# Side-chain requirements of a minibinder against an MGMT family protein

The target is an MGMT family protein, or one domain of it, with the sequence: MLIPTPALVDALMQKAPPGRLVTVEQIRERLAQDFKVDSTCPLTTGIFIRIAAEAAEEYRHMGRKNITPYWRVIKSDGSLNEKFPGGAEAQARRLKEEGHAIEPGKGKKPPRVKDFEKSLVKL

The starting design is a minibinder of 93 residues: NFVIYFLAYLLAKKAPPEDALAIYQFFEENEKKLDELVKKGKSPKESAKILLEWFKKNGREVVKRIFSKSKSEKEQDEVYNKIEEKLKELANQ

Backbone model:
């Protein structure tokens, strides 16, 4: 079983151009395919995606203009990630700027991208 | 190598967002060197023992560099001890 590194997940996160999306499950599946293994560790993949996202924002604060577009990474059901920098609200704002419609959360359910399947990139 | 990525997981699990860059940079700078070191083990158990000995020598400074903004010296010691404990478990299985 593969435990990915921040750099491996970062490289896959970078493959989603503006107006497109990628899911955590797509990243896990692509890593499993690339390394010819049965599975990737599901718990650690999410942690390293968050590490790469936080690192990207810190690099932006340091002056880097082109950072890893972590806000394009969504959960498998289209939900936004409340643990990303600035929370789900900041992610939603960036996705709206890129043309996505965001359905607001209800109660404890996070916001999600409307019709997100139509926008998924092929990894 | 699995044991290096197990260390990455243990560090990342303890990190608040403000420490994320330090963890990212630590692995960007050191992953290749650590991989070459632990590859000298002829089994996963031997690789874990090699990483454990490396961590005993270097791990307090690693923890200090990563967590100095977010954790007290006591909390840093607790992180070090927990990681050392998990590496010992891996090395002895």
């Amino acid at each position: 079983m593969l435990i990915p590194t921040p750099a491996l997940v970062d490289a896959l996160m970078q493959k989603a151009p503006p107006g497109r999306l990628v899911t955590v499950e797509q990243i896990r599946e692509r890593l499993a395919q690339d390394f010819k293994v049965d599975s990737t560790c599901p718990l650690t993949t999410g942690i390293f995606i968050r590490i790469a996202a936080e690192a990207a924002e810190e690099y932006r604060h340091m002056g880097r203009k082109n950072i890893t577009p972590y806000w394009r990474v969504i959960k498998s059901d289209g939900s936004l990630n409340e643990k990303f920098p600035g929370g789900a609200e900041a992610q939603a704002r960036r996705l709206k700027e890129e043309g996505h419609a965001i359905e607001p959360g209800k109660g404890k359910k996070p916001p999600r991208v409307k019709d997100f399947e139509k926008s998924l990139v092929k990894l | 190598n699995f044991v290096i990525y197990f260390l990455a997981y243990l560090l990342a699990k303890k990190a608040p967002p403000e420490d994320a860059l330090a963890i990212y940079q630590f692995f960007e700078e050191n992953e290749k060197k650590l991989d070459e070191l632990v590859k000298k083990g002829k089994s996963p158990k031997e690789s874990a023992k090699i990483l454990l000995e490396w961590f005993k020598k270097n791990g307090r400074e690693v923890v200090k560099r990563i967590f100095s903004k977010s954790k007290s010296e006591k909390e840093q010691d607790e992180v070090y001890n927990k990681i050392e404990e998990k590496l010992k478990e891996l090395a002895n299985q």

All structures and outcomes described here are computed predictions, plausible but not verified by measurement.

1. The first variant changes binder glutamine 25 to histidine in helix 2, where Gln25 only grazes target Tyr59. Engineered into the starting design, the mutation is predicted to leave binding about the same. His25 forms a hydrogen bond to Tyr59 without evident benefit, so the starting sequence remains the working design.

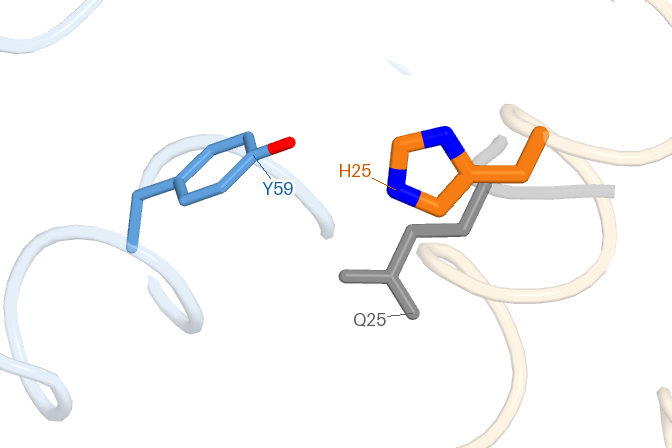
Glutamine 25 to histidine beside target Tyr59, with the old side chain in gray, the new in orange and the target in blue. In every panel, a dashed line is a polar contact in that particular model; some don't hold up in repeat predictions, and the text doesn't count them.

2. Binder tyrosine 24 to asparagine replaces a helix 2 residue that lies against target Pro6, Ile51, Ala52 and Ala55 and hydrogen bonds to Asp10. This variant is predicted to bind more loosely than the working design and is dropped. It has no reliable placement on the target; a short polar amide probably covers this largely nonpolar patch poorly.

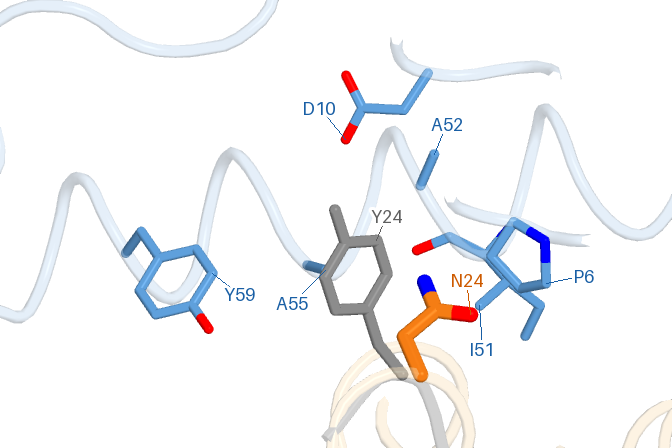
Tyrosine 24 to asparagine, overlaid on the earlier pose, with target Pro6, Asp10, Ile51 and Ala55.

3. Binder leucine 21 to phenylalanine enlarges a helix 2 side chain that touches target Ala55, Glu58 and Tyr59. Swapped into the working design, it hardly alters predicted binding. Phe21 keeps these partners and reaches target Met62, while binder Tyr5 gains target Leu2 and Leu8, and binder Ile23 gains target Ile51. The site seems to accept a larger hydrophobic group without rewarding it, and Leu21 stays.

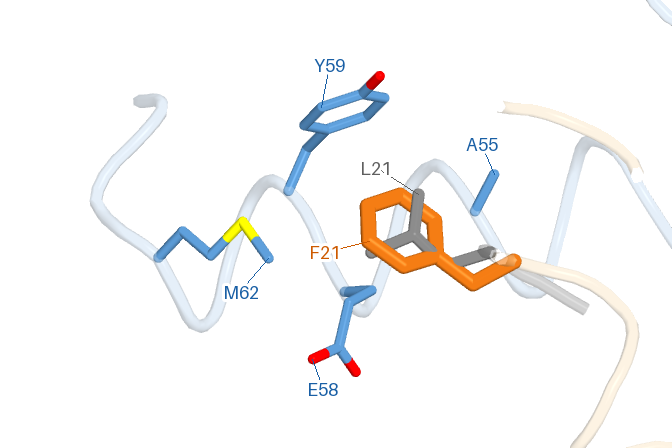
Leucine 21 to phenylalanine, with target Ala55, Glu58, Tyr59 and Met62.

4. This variant changes binder alanine 8 to glutamate, tyrosine 9 to leucine and tyrosine 24 to proline. In helix 1, Ala8 touches target Phe48 and Tyr9 touches target Ile47; Tyr24 covers the patch around target Pro6 and Ile51. Predicted binding is down against the working design, which is retained. No dependable pose emerges. Proline may distort helix 2, and a charge may suit Phe48 badly, but the effects cannot be separated.

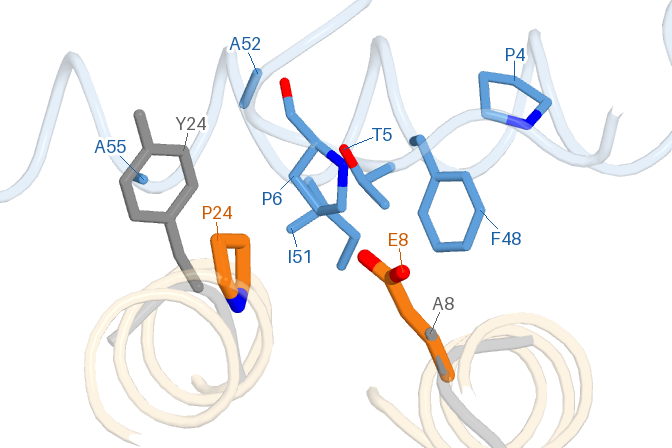
Tyrosine 24 to proline and alanine 8 to glutamate, overlaid on the earlier pose, with target Pro6, Phe48 and Ile51.

5. Binder helix 2 receives proline 17 to valine, leucine 21 to lysine and glutamate 31 to aspartate. Pro17 brushes target Glu54, Leu21 meets target Ala55, Glu58 and Tyr59, and Glu31 rests on target Thr5. The combination is of interest because it is predicted to impair binding, and it is not kept. Its contacts are uncertain, though lost hydrophobic packing at 21 or shorter reach at 31 could contribute.

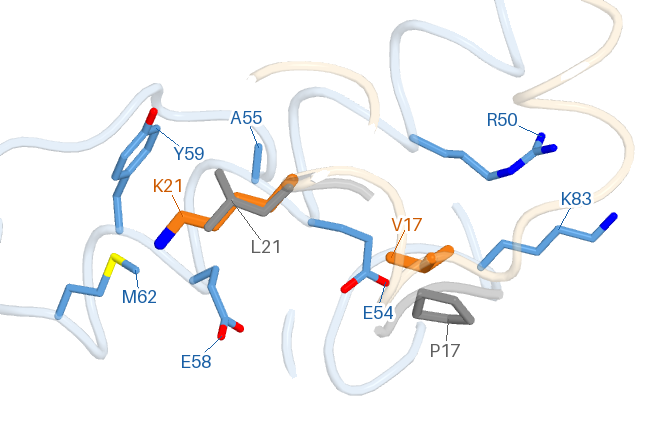
Leucine 21 to lysine and proline 17 to valine, overlaid on the earlier pose, with target Glu54, Ala55, Glu58 and Tyr59.

6. Binder alanine 20 to aspartate alters a helix 2 residue that sits against target Glu54. Under this variant, interaction with the target is expected to be disfavoured, and Ala20 stays. The bound arrangement is unresolved, but repulsion between neighbouring carboxylates is a likely cause.

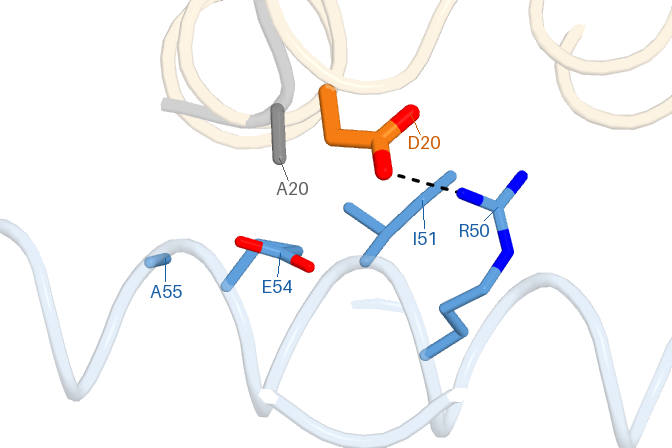
Alanine 20 to aspartate, with target Arg50, Ile51, Glu54 and Ala55.

7. Binder tyrosine 24 to leucine exchanges the side chain that contacts target Pro6, Ile51, Ala52 and Ala55 and hydrogen bonds to Asp10. Built into the working design, the mutation tightens predicted binding and is carried forward. Leu24 touches target Pro6, Ala7, Asp10 and Ala55. Binder Phe27 gains target Thr5, while binder Glu28 approaches the similarly charged target Asp10. A compact hydrophobic residue may seat helix 2 well enough to outweigh both that repulsion and the lost hydrogen bond.

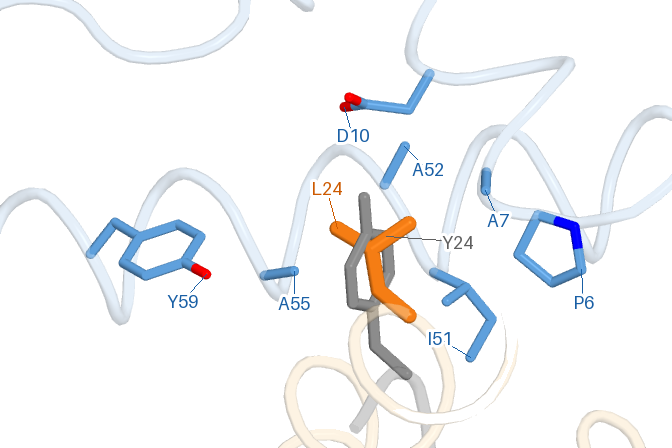
Tyrosine 24 to leucine, with target Pro6, Ala7, Asp10, Ile51 and Ala55.

8. Binder tyrosine 5 to phenylalanine, in helix 1, is paired with phenylalanine 27 to tryptophan, in helix 2. Tyr5 now contacts target Pro4, Thr44 and Phe48, and Phe27 covers target Thr5 and Pro6. This variant is predicted to bind far more loosely and is discarded. With no trustworthy pose, either the missing hydroxyl or the bulkier ring could be responsible.

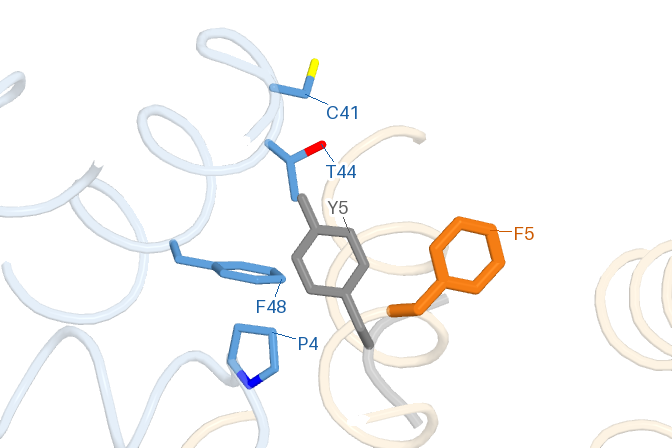
Tyrosine 5 to phenylalanine, overlaid on the earlier pose, with target Pro4, Cys41, Thr44 and Phe48.

9. Binder leucine 24 to methionine changes the residue facing target Pro6, Ala7, Asp10 and Ala55. Swapped into the working design, it impairs predicted binding, so Leu24 remains. New contacts cannot be assigned. Since methionine is also hydrophobic, the site appears to select for shape, preferring branched leucine to a longer, more flexible chain.

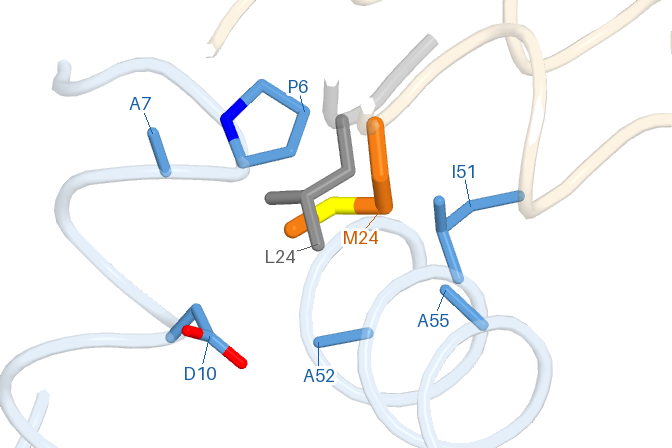
Leucine 24 to methionine, with target Pro6, Ala7, Asp10 and Ala55.

10. This variant combines binder tyrosine 5 to phenylalanine, leucine 24 to isoleucine and lysine 69 to leucine. Tyr5 meets target Pro4, Thr44 and Phe48, Leu24 occupies the patch beside target Pro6, and Lys69, in a loop, forms a salt bridge with target Glu58. Predicted binding is sharply down against the working design, and the set is rejected. The pose is undetermined; loss of the salt bridge, loss of the hydroxyl and altered branching are all possible causes.

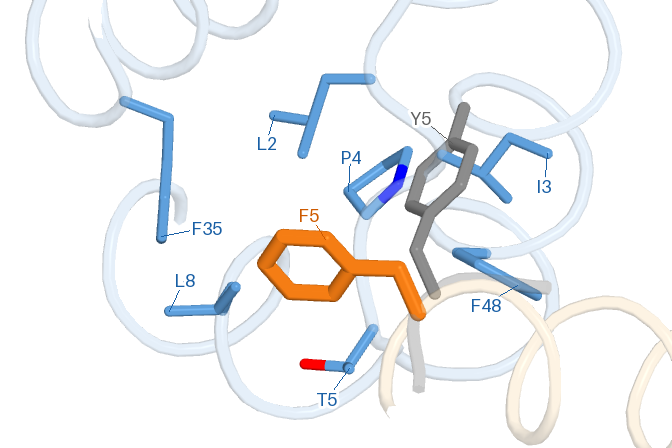
Tyrosine 5 to phenylalanine, with target Leu2, Pro4, Leu8, Phe35 and Phe48.

11. Binder phenylalanine 27 to leucine replaces the ring lying over target Thr5 and Pro6. The mutation merits attention because it is predicted to impair binding severely, and Phe27 is retained. Although the variant cannot be placed with confidence, the result suggests that a flat aromatic face covers this stretch better than a smaller aliphatic group.

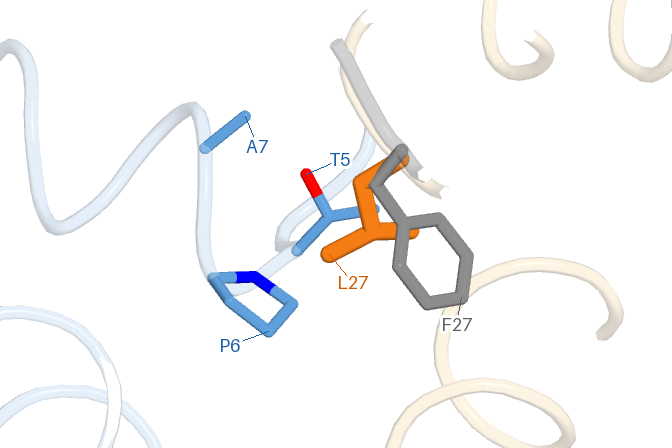
Phenylalanine 27 to leucine, overlaid on the earlier pose, with target Thr5, Pro6 and Ala7.

12. Binder aspartate 35 to valine changes a helix 2 residue in contact with target Ile3. Under this variant, the modelled interaction is disfavoured, and Asp35 stays. No clear pose results, and the earlier contact does not explain the loss, since valine would ordinarily suit an isoleucine neighbour.

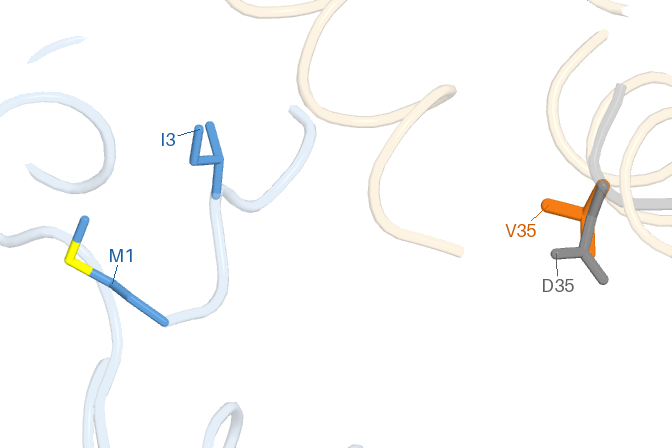
Aspartate 35 to valine, with target Met1 and Ile3.

13. Binder asparagine 1 to glutamine accompanies alanine 20 to serine. At the binder's amino terminus, Asn1 skims target Met1, Ile3 and Phe35, while Ala20 sits against target Ile51 and Glu54. Engineered into the working design, the pair tightens predicted binding, and both are carried forward. Gln1 settles against target Ile3, and Ser20 keeps alanine's contacts while adding a hydrogen bond to Glu54. A small neutral donor plausibly suits that carboxylate where aspartate does not, although neither mutation is tested alone.

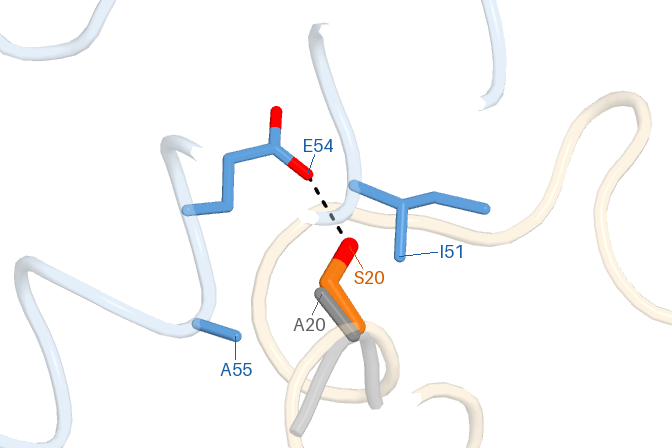
Alanine 20 to serine, with target Ile51, Glu54 and Ala55.

14. Binder glutamate 31 to lysine reverses the charge of a residue that now both touches and hydrogen bonds to target Thr5. This variant is predicted to bind much more loosely and is set aside. Its geometry is uncertain, but the lysine side chain cannot accept a hydrogen bond from the threonine, which may account for the loss.

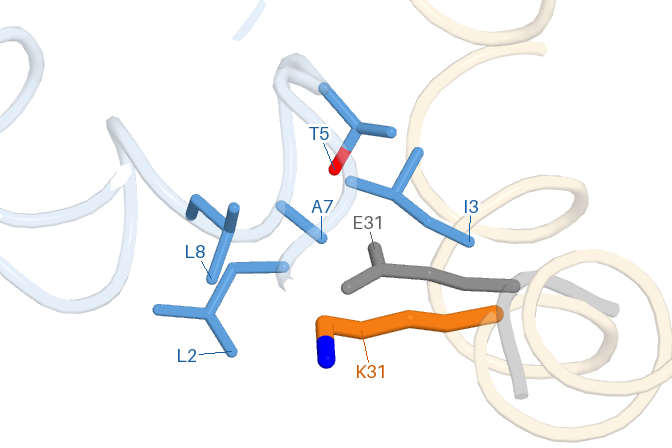
Glutamate 31 to lysine, with target Ile3, Thr5, Ala7 and Leu8.

15. Binder helix 2 takes leucine 24 to asparagine, glutamate 28 to histidine and glutamate 31 to tryptophan. Leu24 contacts target Pro6, Ala7, Asp10 and Ala55, Glu28 lies near target Asp10, and Glu31 hydrogen bonds to target Thr5. Swapped into the working design, these changes greatly impair predicted binding, and none is kept. No credible complex emerges. Any relief of repulsion at 28 is probably outweighed by losses at 24 or 31.

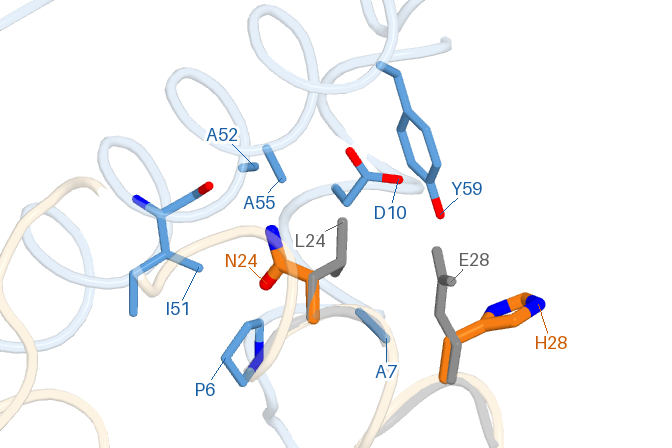
Leucine 24 to asparagine and glutamate 28 to histidine, overlaid on the earlier pose, with target Pro6, Ala7, Asp10 and Ala55.

16. Binder glutamine 1 to leucine comes with phenylalanine 27 to tyrosine. Gln1 rests on target Ile3, and Phe27 on target Thr5 and Pro6. Predicted binding falls far below that of the working design, which stands. The new contacts are unknown. An added hydroxyl might be hard to accommodate at the sensitive position 27, but position 1 could also contribute.

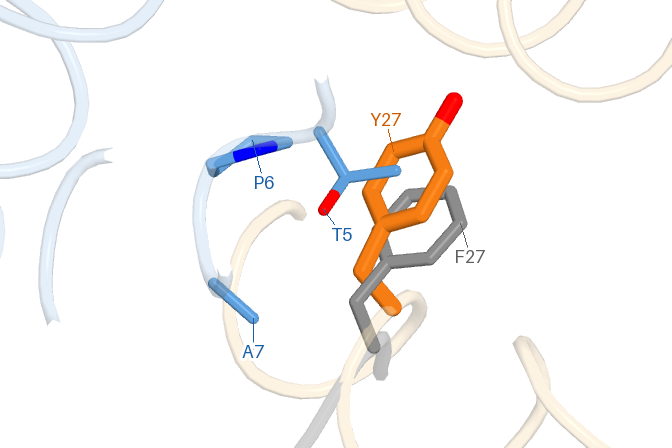
Phenylalanine 27 to tyrosine, with target Thr5, Pro6 and Ala7.

17. This variant changes binder alanine 8 to serine, glutamate 31 to glutamine and lysine 69 to arginine. Ala8 touches target Phe48, Glu31 hydrogen bonds to target Thr5, and Lys69 now only just reaches target Glu58. The combination is of interest because it is predicted to improve binding greatly, and all three mutations are carried forward. Ser8 hydrogen bonds to the backbone of target Pro4 and touches Thr5 and Phe48, Gln31 preserves the bond to Thr5, and Arg69 forms a salt bridge with Glu58. Binder Phe2 gains target Leu2, and binder Tyr5 gains target Thr5 and Leu8 while leaving Thr44. The added polar links may anchor the binder more precisely, but no single mutation can be credited.

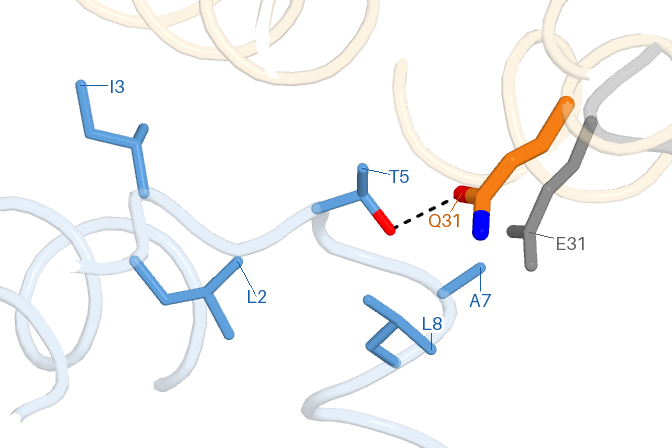
Glutamate 31 to glutamine, with target Ile3, Thr5, Ala7 and Leu8.

18. Binder glutamine 25 to leucine replaces an amide that now hydrogen bonds to target Tyr59. Under this variant, interaction is expected to be strongly disfavoured, and Gln25 is retained. No reliable pose is available. Given that histidine is tolerated here in the starting design, leucine's inability to form a side-chain hydrogen bond is a reasonable explanation.

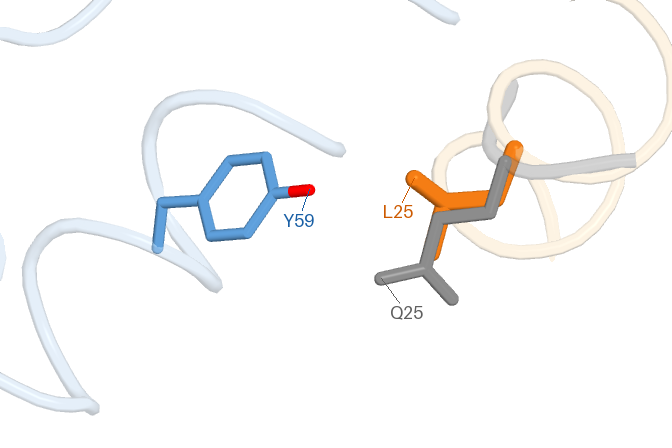
Glutamine 25 to leucine, overlaid on the earlier pose, with target Tyr59.

The best design overall is variant 17, which is predicted to bind far better than the starting design. It carries asparagine 1 to glutamine, alanine 8 to serine, alanine 20 to serine, tyrosine 24 to leucine, glutamate 31 to glutamine and lysine 69 to arginine.

Its sequence is: QFVIYFLSYLLAKKAPPEDSLAILQFFEENQKKLDELVKKGKSPKESAKILLEWFKKNGREVVKRIFSRSKSEKEQDEVYNKIEEKLKELANQ

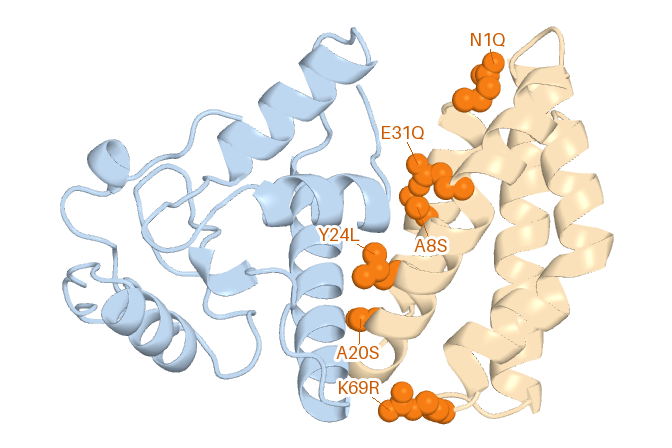
The final complex, with the target in pale blue, the binder in pale orange and side chains that differ from the start as orange spheres.

Against this target, the predictions favour closely fitted nonpolar contacts bordered by polar partners. On binder helix 2, they prefer leucine at 24 against target Pro6, Ala7 and Ala55, and phenylalanine at 27 over target Thr5 and Pro6, while position 21 accepts leucine or phenylalanine. On helix 1, the binder's aromatic Phe2 and Tyr5 cover the hydrophobic surface around target Leu2, although neither is varied alone.

The favoured polar groups are a hydrogen-bonding side chain at binder position 25 for target Tyr59 and an acceptor such as glutamine at 31 for target Thr5. Serine at 8 for the target's Pro4 backbone, serine at 20 for its Glu54 and arginine at 69 for its Glu58 complete the set, though these, like Gln31 and Gln1, are supported only in combination. The predictions argue against an acid at binder position 20, lysine at 31, leucine at 25 or 27, valine at 35, and asparagine or methionine at 24.